Side-chain replacements in a minibinder against an Ostreococcus protein

The target is the NADH:ubiquinone oxidoreductase intermediate-associated protein 30 domain-containing protein from Ostreococcus.

Target sequence: MEYFDGPGGMLARIVPGREKPTVRAPEVRGDVVFDFGEMSAEAFAATFNALNDVVMGGASDAAATLTKDGFARLAGETEDVRGGFASVKSRDFDRALDLSAYEGLKLTVRGDGKTYKCILYDTNDSFNVAFHQTFVAPRDVTEVKLKFSDFVPVKRGRGVATNDAEYRKTNGGKIVAMQFMLSKFAYGMEEKNAGYAPGPFEFELKRVEAYR

Starting minibinder: DDDDDFEEDLLLLPEDDRKKVKRIAKNLDDFSEEFYMDLQELLQRYQKYLKKARDEEETEEEARVVKMLEKLAKKRQKAYYKKMAKYYDDDDDD

Backbone model:
């Protein structure tokens, strides 16, 4: 029987193999970051996870799935009473993407006409600054450009003011995770999303590309 | 006795997860999206670990972690409904 000495003489036990897993960062080929038409269902499930405002089960029918025609689909129902968001997020990449040579992201989307947001993370600490940008997901398949310089820094549900010591912008040079979200808030809890409505929602993403 | 169990169960977590759980527990009335997302990701991941541990017949630590996270979720949900009940019960006649 083996014991490990910890600081202060306490025995500490950690659940084995419980570090949060990472996923292989996508390789950017021909300006394509993700092509869901080329992704297997297994690769999609290993890379993306649905994260919603439901903590203890219930109506977590906001599922992130890969459709037969090659779209990443986020669909379900939101309610204002429970925080009012649903999302699909990549797991942390095993290395940061560097898209600083590009002006922004180009998303090929199809949806329900509501306003969604893309969130870029440059750290694996979810309570650090993250970068948000809203976009409309029209009913017809549409290309939407999200310029890196238009992303808004947000921390703990609040936009970061330009005179805050934590204020910073992204140029896309360090991306450790991406997230797509329907939220009743645009850029923190002080700024409502006018393109949000509670109830059924549907958002589909065919491709994430970088553009110049 | 619940608080003593919480501190003991925290020691079962790796450092990064422990920081997140402490932060959630310290901010039960902060309803920013980050707290919901972190708690849900932790629950999803540790429920998966518990399922694997049941296949291997050694579940005590995983079950304690899942139970701790479920208690936090219930506390947050209660705090949320209490705050929302105040908004629903308020009206403009004073």
């Amino acid at each position: 029987m083996e014991y490990f000495d910890g600081p202060g003489g306490m025995l500490a036990r950690i659940v084995p193999g419980r570090e949060k897993p990472t996923v292989r960062a996508p390789e950017v080929r021909g300006d394509v970051v993700f092509d869901f038409g080329e992704m297997s269902a297994e690769a999609f499930a290993a890379t993306f996870n649905a994260l919603n405002d439901v903590v203890m089960g219930g109506a977590s029918d906001a599922a992130a799935t890969l459709t037969k025609d090659g779209f990443a689909r986020l669909a379900g129902e939101t309610e204002d009473v429970r925080g009012g968001f649903a999302s699909v997020k990549s797991r942390d990449f095993d290395r940061a993407l560097d898209l600083s040579a590009y002006e922004g992201l180009k998303l090929t989307v199809r949806g329900d006409g509501k306003t969604y947001k893309c969130i870029l993370y440059d750290t694996n600490d979810s309570f650090n600054v993250a970068f948000h940008q809203t976009f409309v997901a029209p009913r017809d398949v549409t290309e939407v450009k999200l310029k890196f310089s238009d992303f808004v820094p947000v921390k703990r549900g609040r936009g970061v003011a330009t005179n805050d010591a934590e204020y910073r912008k992204t140029n896309g040079g360090k991306i450790v995770a991406m997230q797509f979200m329907l939220s009743k808030f645009a850029y923190g809890m002080e700024e409502k999303n006018a393109g949000y409505a509670p109830g059924p929602f549907e958002f589909e993403l065919k491709r994430v590309e970088a553009y110049r | 006795d619940d608080d003593d169990d919480f501190e003991e169960d925290l020691l079962l977590l790796p450092e990064d997860d422990r920081k997140k759980v402490k932060r959630i527990a310290k901010n039960l009335d902060d309803f920013s999206e980050e707290f919901y997302m972190d708690l849900q990701e932790l629950l999803q991941r540790y429920q998966k670990y518990l399922k694997k541990a049941r296949d291997e017949e050694e579940t005590e630590e995983e079950a304690r972690v899942v139970k701790m996270l479920e208690k936090l979720a219930k506390k947050r949900q209660k705090a949320y409904y209490k705050k929302m009940a105040k908004y629903y019960d308020d009206d403009d006649d004073d």

All structures here are computed, and so is every verdict on whether binding rises, falls or holds; nothing is measured.

The first variant, S32→F + E70→V, gives a large predicted loss. The binder's S32 sits in a loop against target R156, while E70, in helix 4, has no lasting contact. The variant cannot be placed reliably on the target. A phenyl ring may be too bulky for the serine's spot, but the replacements are not tested separately.

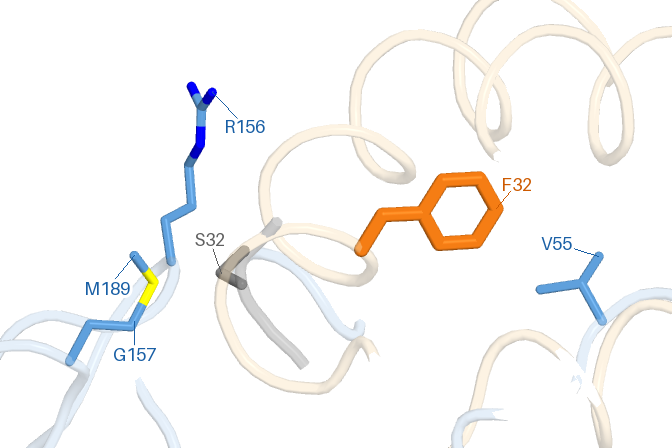
S32→F laid onto the earlier pose, with the old side chain gray, the new one orange, and target V55, R156, G157 and M189 blue. In every panel, a dashed line is a polar contact in that particular model; the text goes by what most predictions agree on, which may be fewer bonds.

P14→G + Y36→M is favored by the calculation and becomes the running best. Loop residue P14 rests on target R18, whereas glycine only grazes R18 and E19. In helix 3, M36 keeps the tyrosine's contact with target F85 and adds M56. A flexible, nonpolar side chain plausibly suits that greasy patch, though the glycine may also contribute.

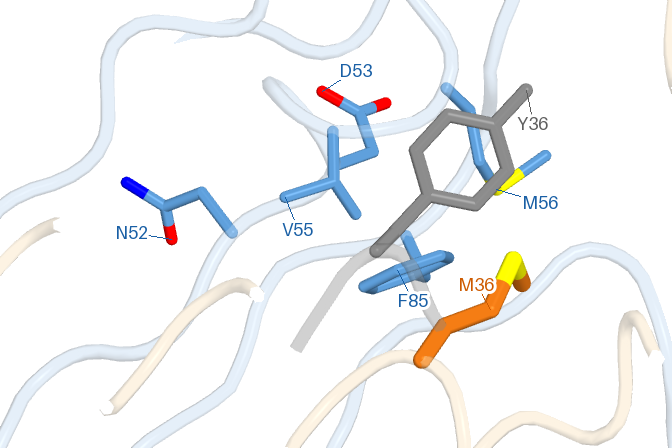
Y36→M with target N52, V55, M56 and F85.

S32→E + E61→Q brings a large predicted loss. The new glutamate lies against target R156 and G157, and the binder shifts. In helix 4, E61 forms a salt bridge with target R13, but neutral glutamine holds no steady contact. Losing that charge pair could be part of the cost.

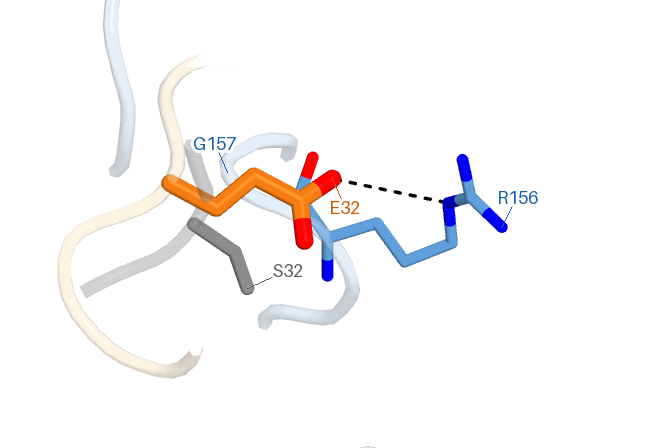
S32→E with target R156 and G157.

The calculation strongly disfavors Y46→F + Y49→K, both in helix 3. Y46 only brushes target R18, but Y49 lies against G17 and R18 and hydrogen-bonds to the G17 backbone. Neither new residue engages the target. Lysine lacks the ring and hydroxyl, and may also be repelled by the arginine.

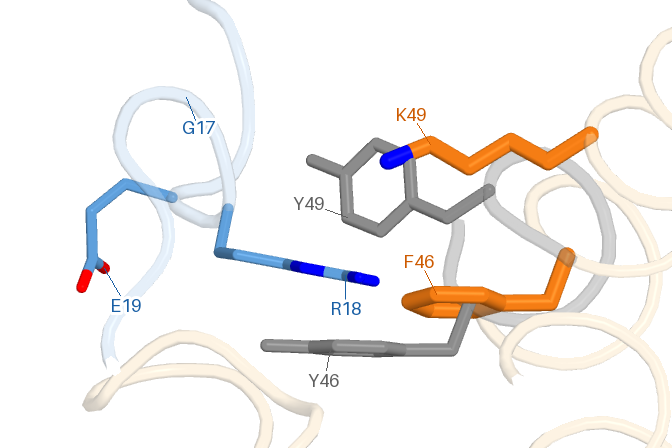
Y49→K and Y46→F with target G17, R18 and E19.

With E8→R + S32→L, the predicted loss is again large. E8, in helix 1, has no stable target partner, and leucine replaces the serine beside target R156. No dependable complex emerges, so the new contacts cannot be read, but suspicion of position 32 grows.

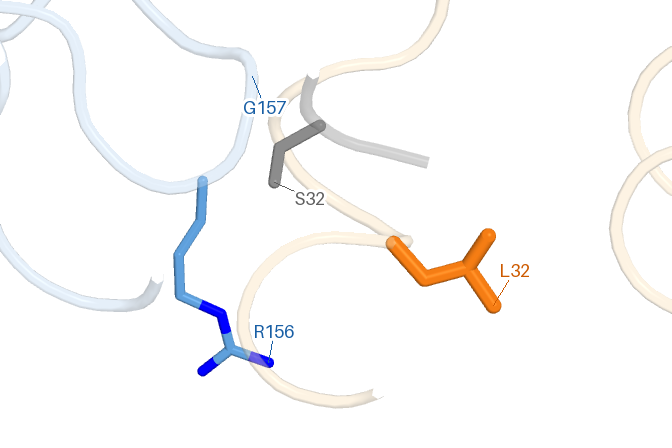
S32→L laid onto the earlier pose, with target R156 and G157.

E34→L + Y46→E is heavily disfavored by the calculation. E34, in helix 3, touches target Y121, S126 and A130 and hydrogen-bonds to H132. Leucine cannot make that bond, and Y46→E removes a ring near target R18. The variant's placement is too uncertain to show which matters.

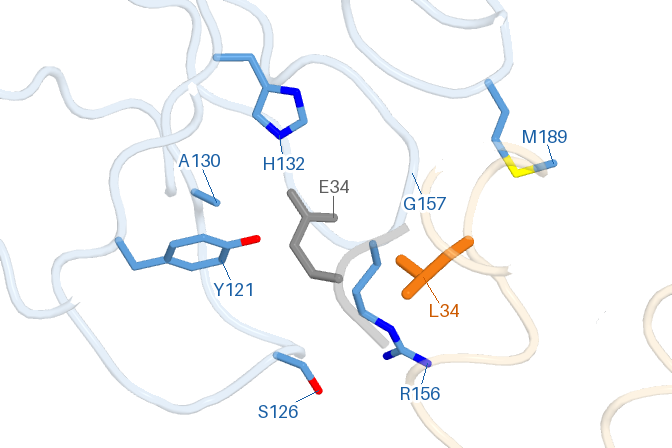
E34→L laid onto the earlier pose, with target Y121, S126, A130 and H132.

E34→D + E62→L produces a predicted loss. The shorter aspartate hydrogen-bonds to target Y121 but no longer reaches S126, A130 or H132. In helix 4, E62's salt bridge with target R13 gives way to leucine resting on R18. Either the reduced reach or the missing charge could be responsible.

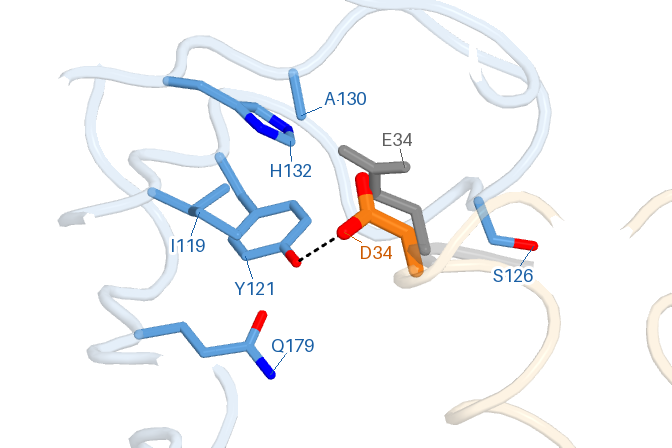
E34→D with target Y121, S126, A130 and H132.

N27→Y + F35→I comes out as a large predicted loss. Loop residue N27 and helix 3 residue F35 both touch target F127, and F35 also meets S126. The variant finds no convincing position on the target. Isoleucine may be a poor substitute for ring-to-ring contact, or tyrosine may crowd the site.

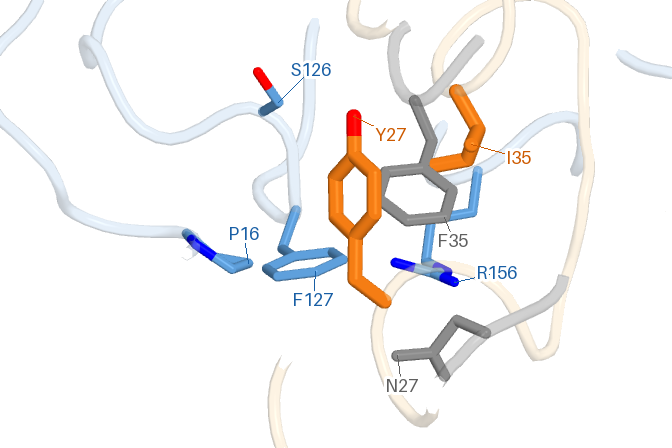
N27→Y and F35→I with target S126, F127 and R156.

F35→Y + Y81→F is also strongly disfavored by the calculation. Y35 keeps target F127 and trades S126 for a hydrogen bond to R156. In helix 4, Y81 touches target R82 and hydrogen-bonds to the M56 backbone, while phenylalanine merely skims V81. The missing hydroxyl is one possible cause.

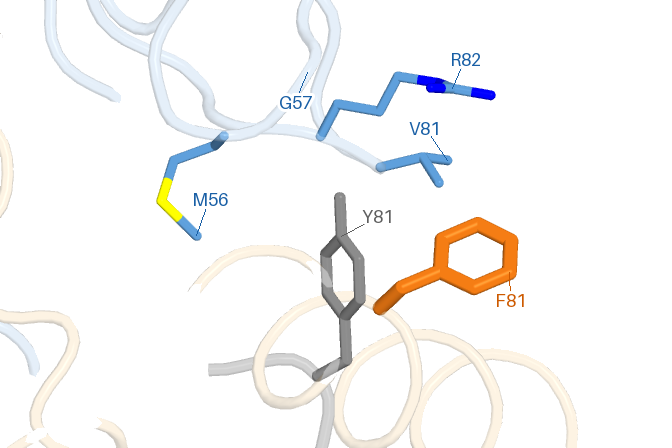
Y81→F with target M56, G57, V81 and R82.

For F35→Q + E41→F, the result is a predicted loss. Glutamine keeps the contacts with target S126 and F127. In helix 3, position 41 moves from target K20 to N49 and L51, and the binder's Q44 loses its hydrogen bond to N49. The new ring's packing may not repay the polar interactions given up.

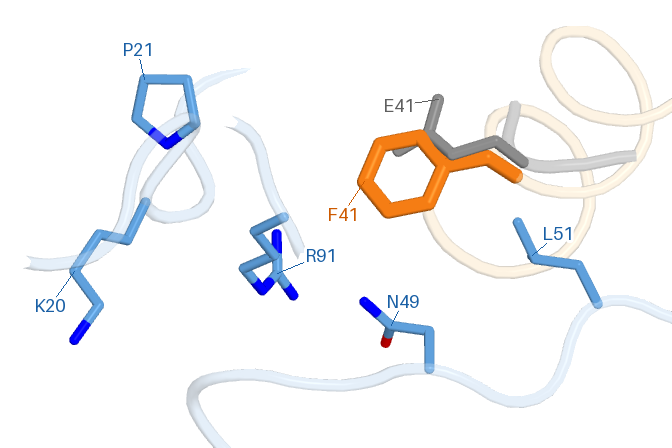
E41→F with target K20, N49 and L51.

L12→E + S32→D leads to a large predicted loss. L12, in helix 1, lightly touches target R13, V15 and R18, and S32 adjoins target R156. Acids near arginines look attractive on paper, yet no trustworthy bound arrangement is found, so nearby opposite charge seems insufficient.

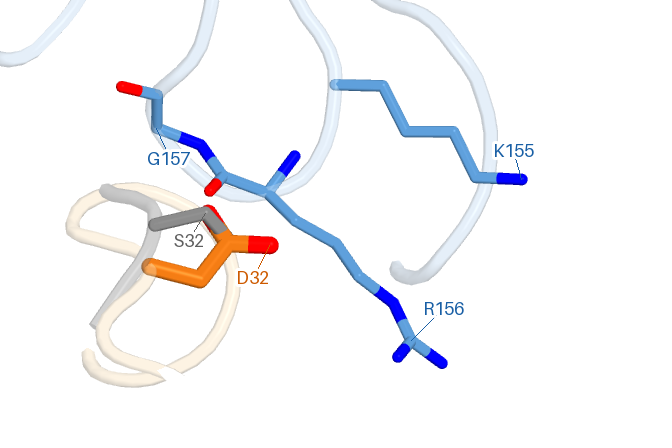
S32→D with target K155, R156 and G157.

The calculation comes down heavily against R45→Y + Y49→F. In helix 3, Y45 keeps the arginine's contact with target K20 and adds P21. F49 still lies against target R18 but loses G17 and the hydrogen bond to its backbone. Both replacements of Y49 remove that bond, which suggests the hydroxyl is useful.

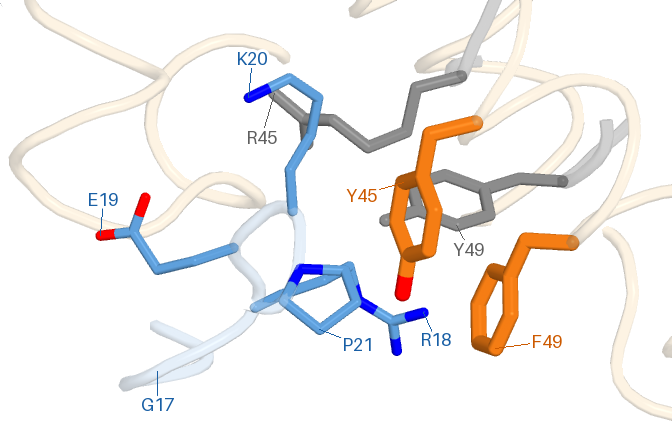
R45→Y and Y49→F with target G17, R18, K20 and P21.

K52→N + Y80→E yields a predicted gain and is carried forward as the running best. Position 52, in helix 3, has no steady target contact before or after. In helix 4, Y80 lies against target M56 and R82, while glutamate only grazes R82. The binder shifts: its E33 regains target F85, and its E34 leaves Y121 for R156 and the G157 backbone. This repositioning, or a more negative charge facing basic target loops, may help; the replaced residues' own contacts do not explain the gain.

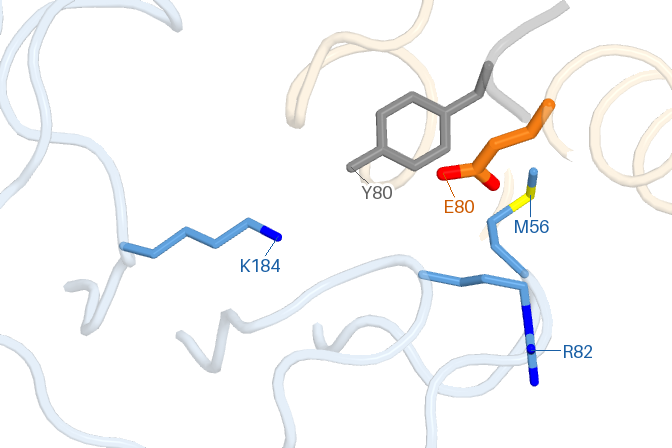
Y80→E with target M56, R82 and K184.

R76→K + E80→A is disfavored by the calculation. In helix 4, lysine touches target M56 just as arginine does, while alanine gives up the faint contact with R82. The binder's D38 also loses its salt bridge to target R156, which may count for more than either local change.

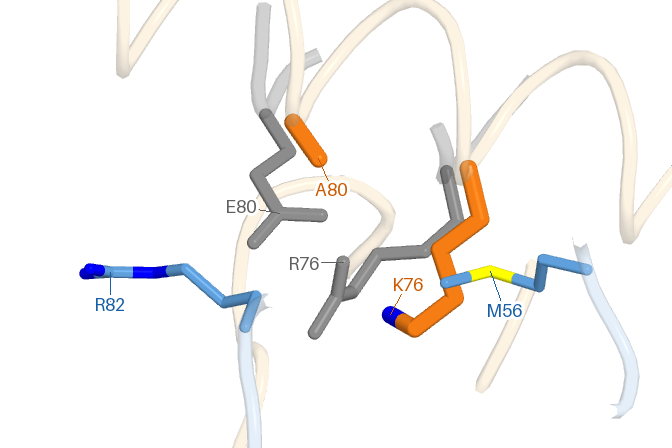
R76→K and E80→A with target M56 and R82.

A large predicted loss follows K83→Y + D92→L. Neither original helix 4 residue holds on to the target, and afterwards only Y83 brushes target M189. The local contacts explain little, but elsewhere the binder's E33 loses target F85, and both E34 and D38 lose interactions with R156.

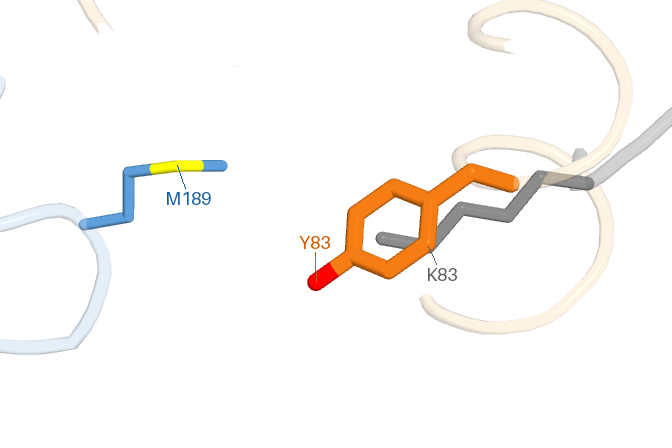
K83→Y with target M189.

S32→E + F35→Q is sharply disfavored by the calculation. E32 adds a salt bridge and a backbone hydrogen bond to target R156, and position 35 exchanges light contact with target M56 and R156 for light contact with F127. Meanwhile the binder's D38 loses its salt bridge to R156, and E34 its packing there. The new acid may simply displace the arginine's existing partners.

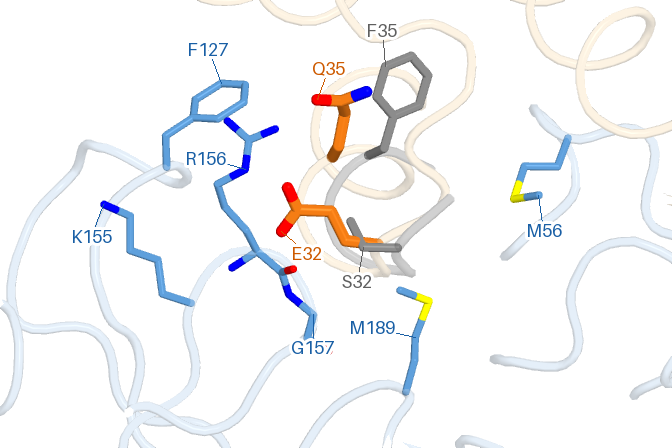
S32→E and F35→Q with target M56, F127 and R156.

F31→W + F35→Y registers a large predicted loss. Loop residue F31 hardly reaches target M189, whereas tryptophan lies against G83, F185 and M189. Y35 meets target F127 and hydrogen-bonds to R156. Despite these additions, the binder's E33 loses target F85 and E34 loses R156 and G157, so the larger rings may unseat the start of helix 3.

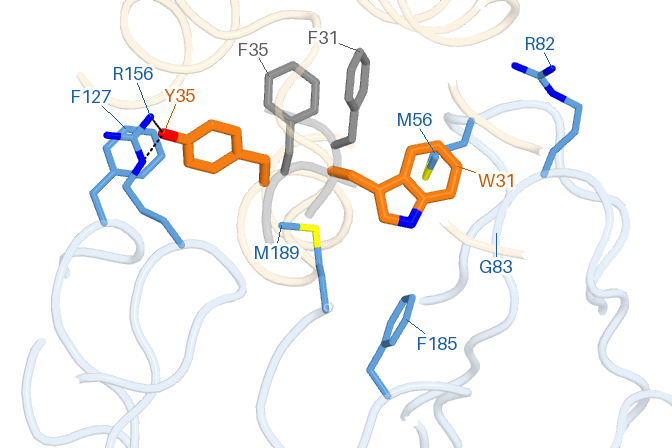
F31→W and F35→Y with target G83, F127, R156, F185 and M189.

The calculation strongly disfavors R23→H + E41→Y. In helix 2, histidine keeps R23's contact with target F127 but not its salt bridge to D125, probably because it is shorter and mostly neutral. Position 41 moves from target L51 to P21, and the bridge from the binder's D38 to target R156 breaks too.

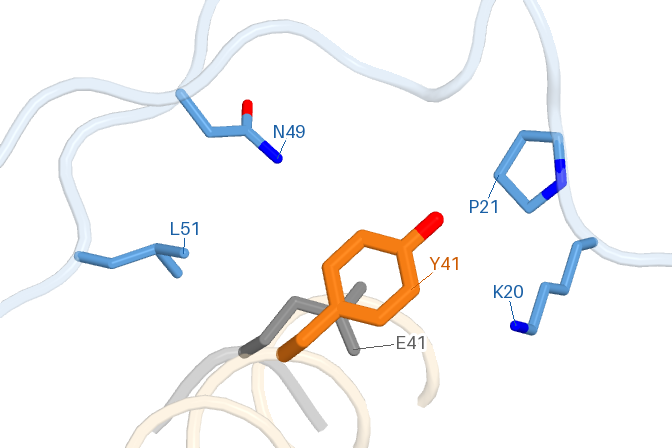
E41→Y with target K20, P21, N49 and L51.

The best design overall carries P14→G + Y36→M + K52→N + Y80→E, a large predicted gain over the start, with a confidently modelled interface.

Final minibinder: DDDDDFEEDLLLLGEDDRKKVKRIAKNLDDFSEEFMMDLQELLQRYQKYLKNARDEEETEEEARVVKMLEKLAKKRQKAEYKKMAKYYDDDDDD

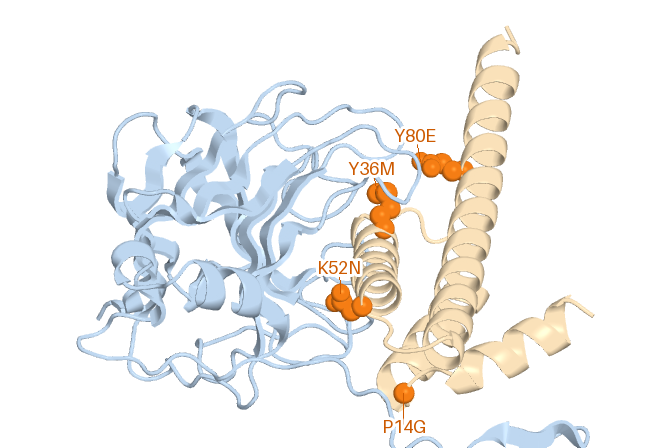
The final complex, with the target pale blue, the binder pale orange and side chains that differ from the start as orange spheres.

The predictions favor a binder whose helix 3 covers the target's nonpolar patch and is flanked by charge pairs. Because every variant changes two residues, the preferences at single positions are inferences. At the center, the binder's M36 and M37 offer flexible, nonpolar side chains to target M56, F85 and M181, and L43 covers V55. The binder's E33, Q40 and Q44 add hydrogen bonds to target S183 and the V55 and A50 backbones.

Around that center, the predictions favor acids at binder positions 30, 34 and 38 facing target R156, acids at 61 and 62 facing R13 and R18, and arginine at 23 facing D125. They also favor keeping the small serine at 32, phenylalanine at 35, and tyrosine at 49 and 81, with glutamate accepted at 80. Avoid larger or acidic residues at 32, aromatic rings at 41, and added contacts that come at the expense of the existing network around target R156.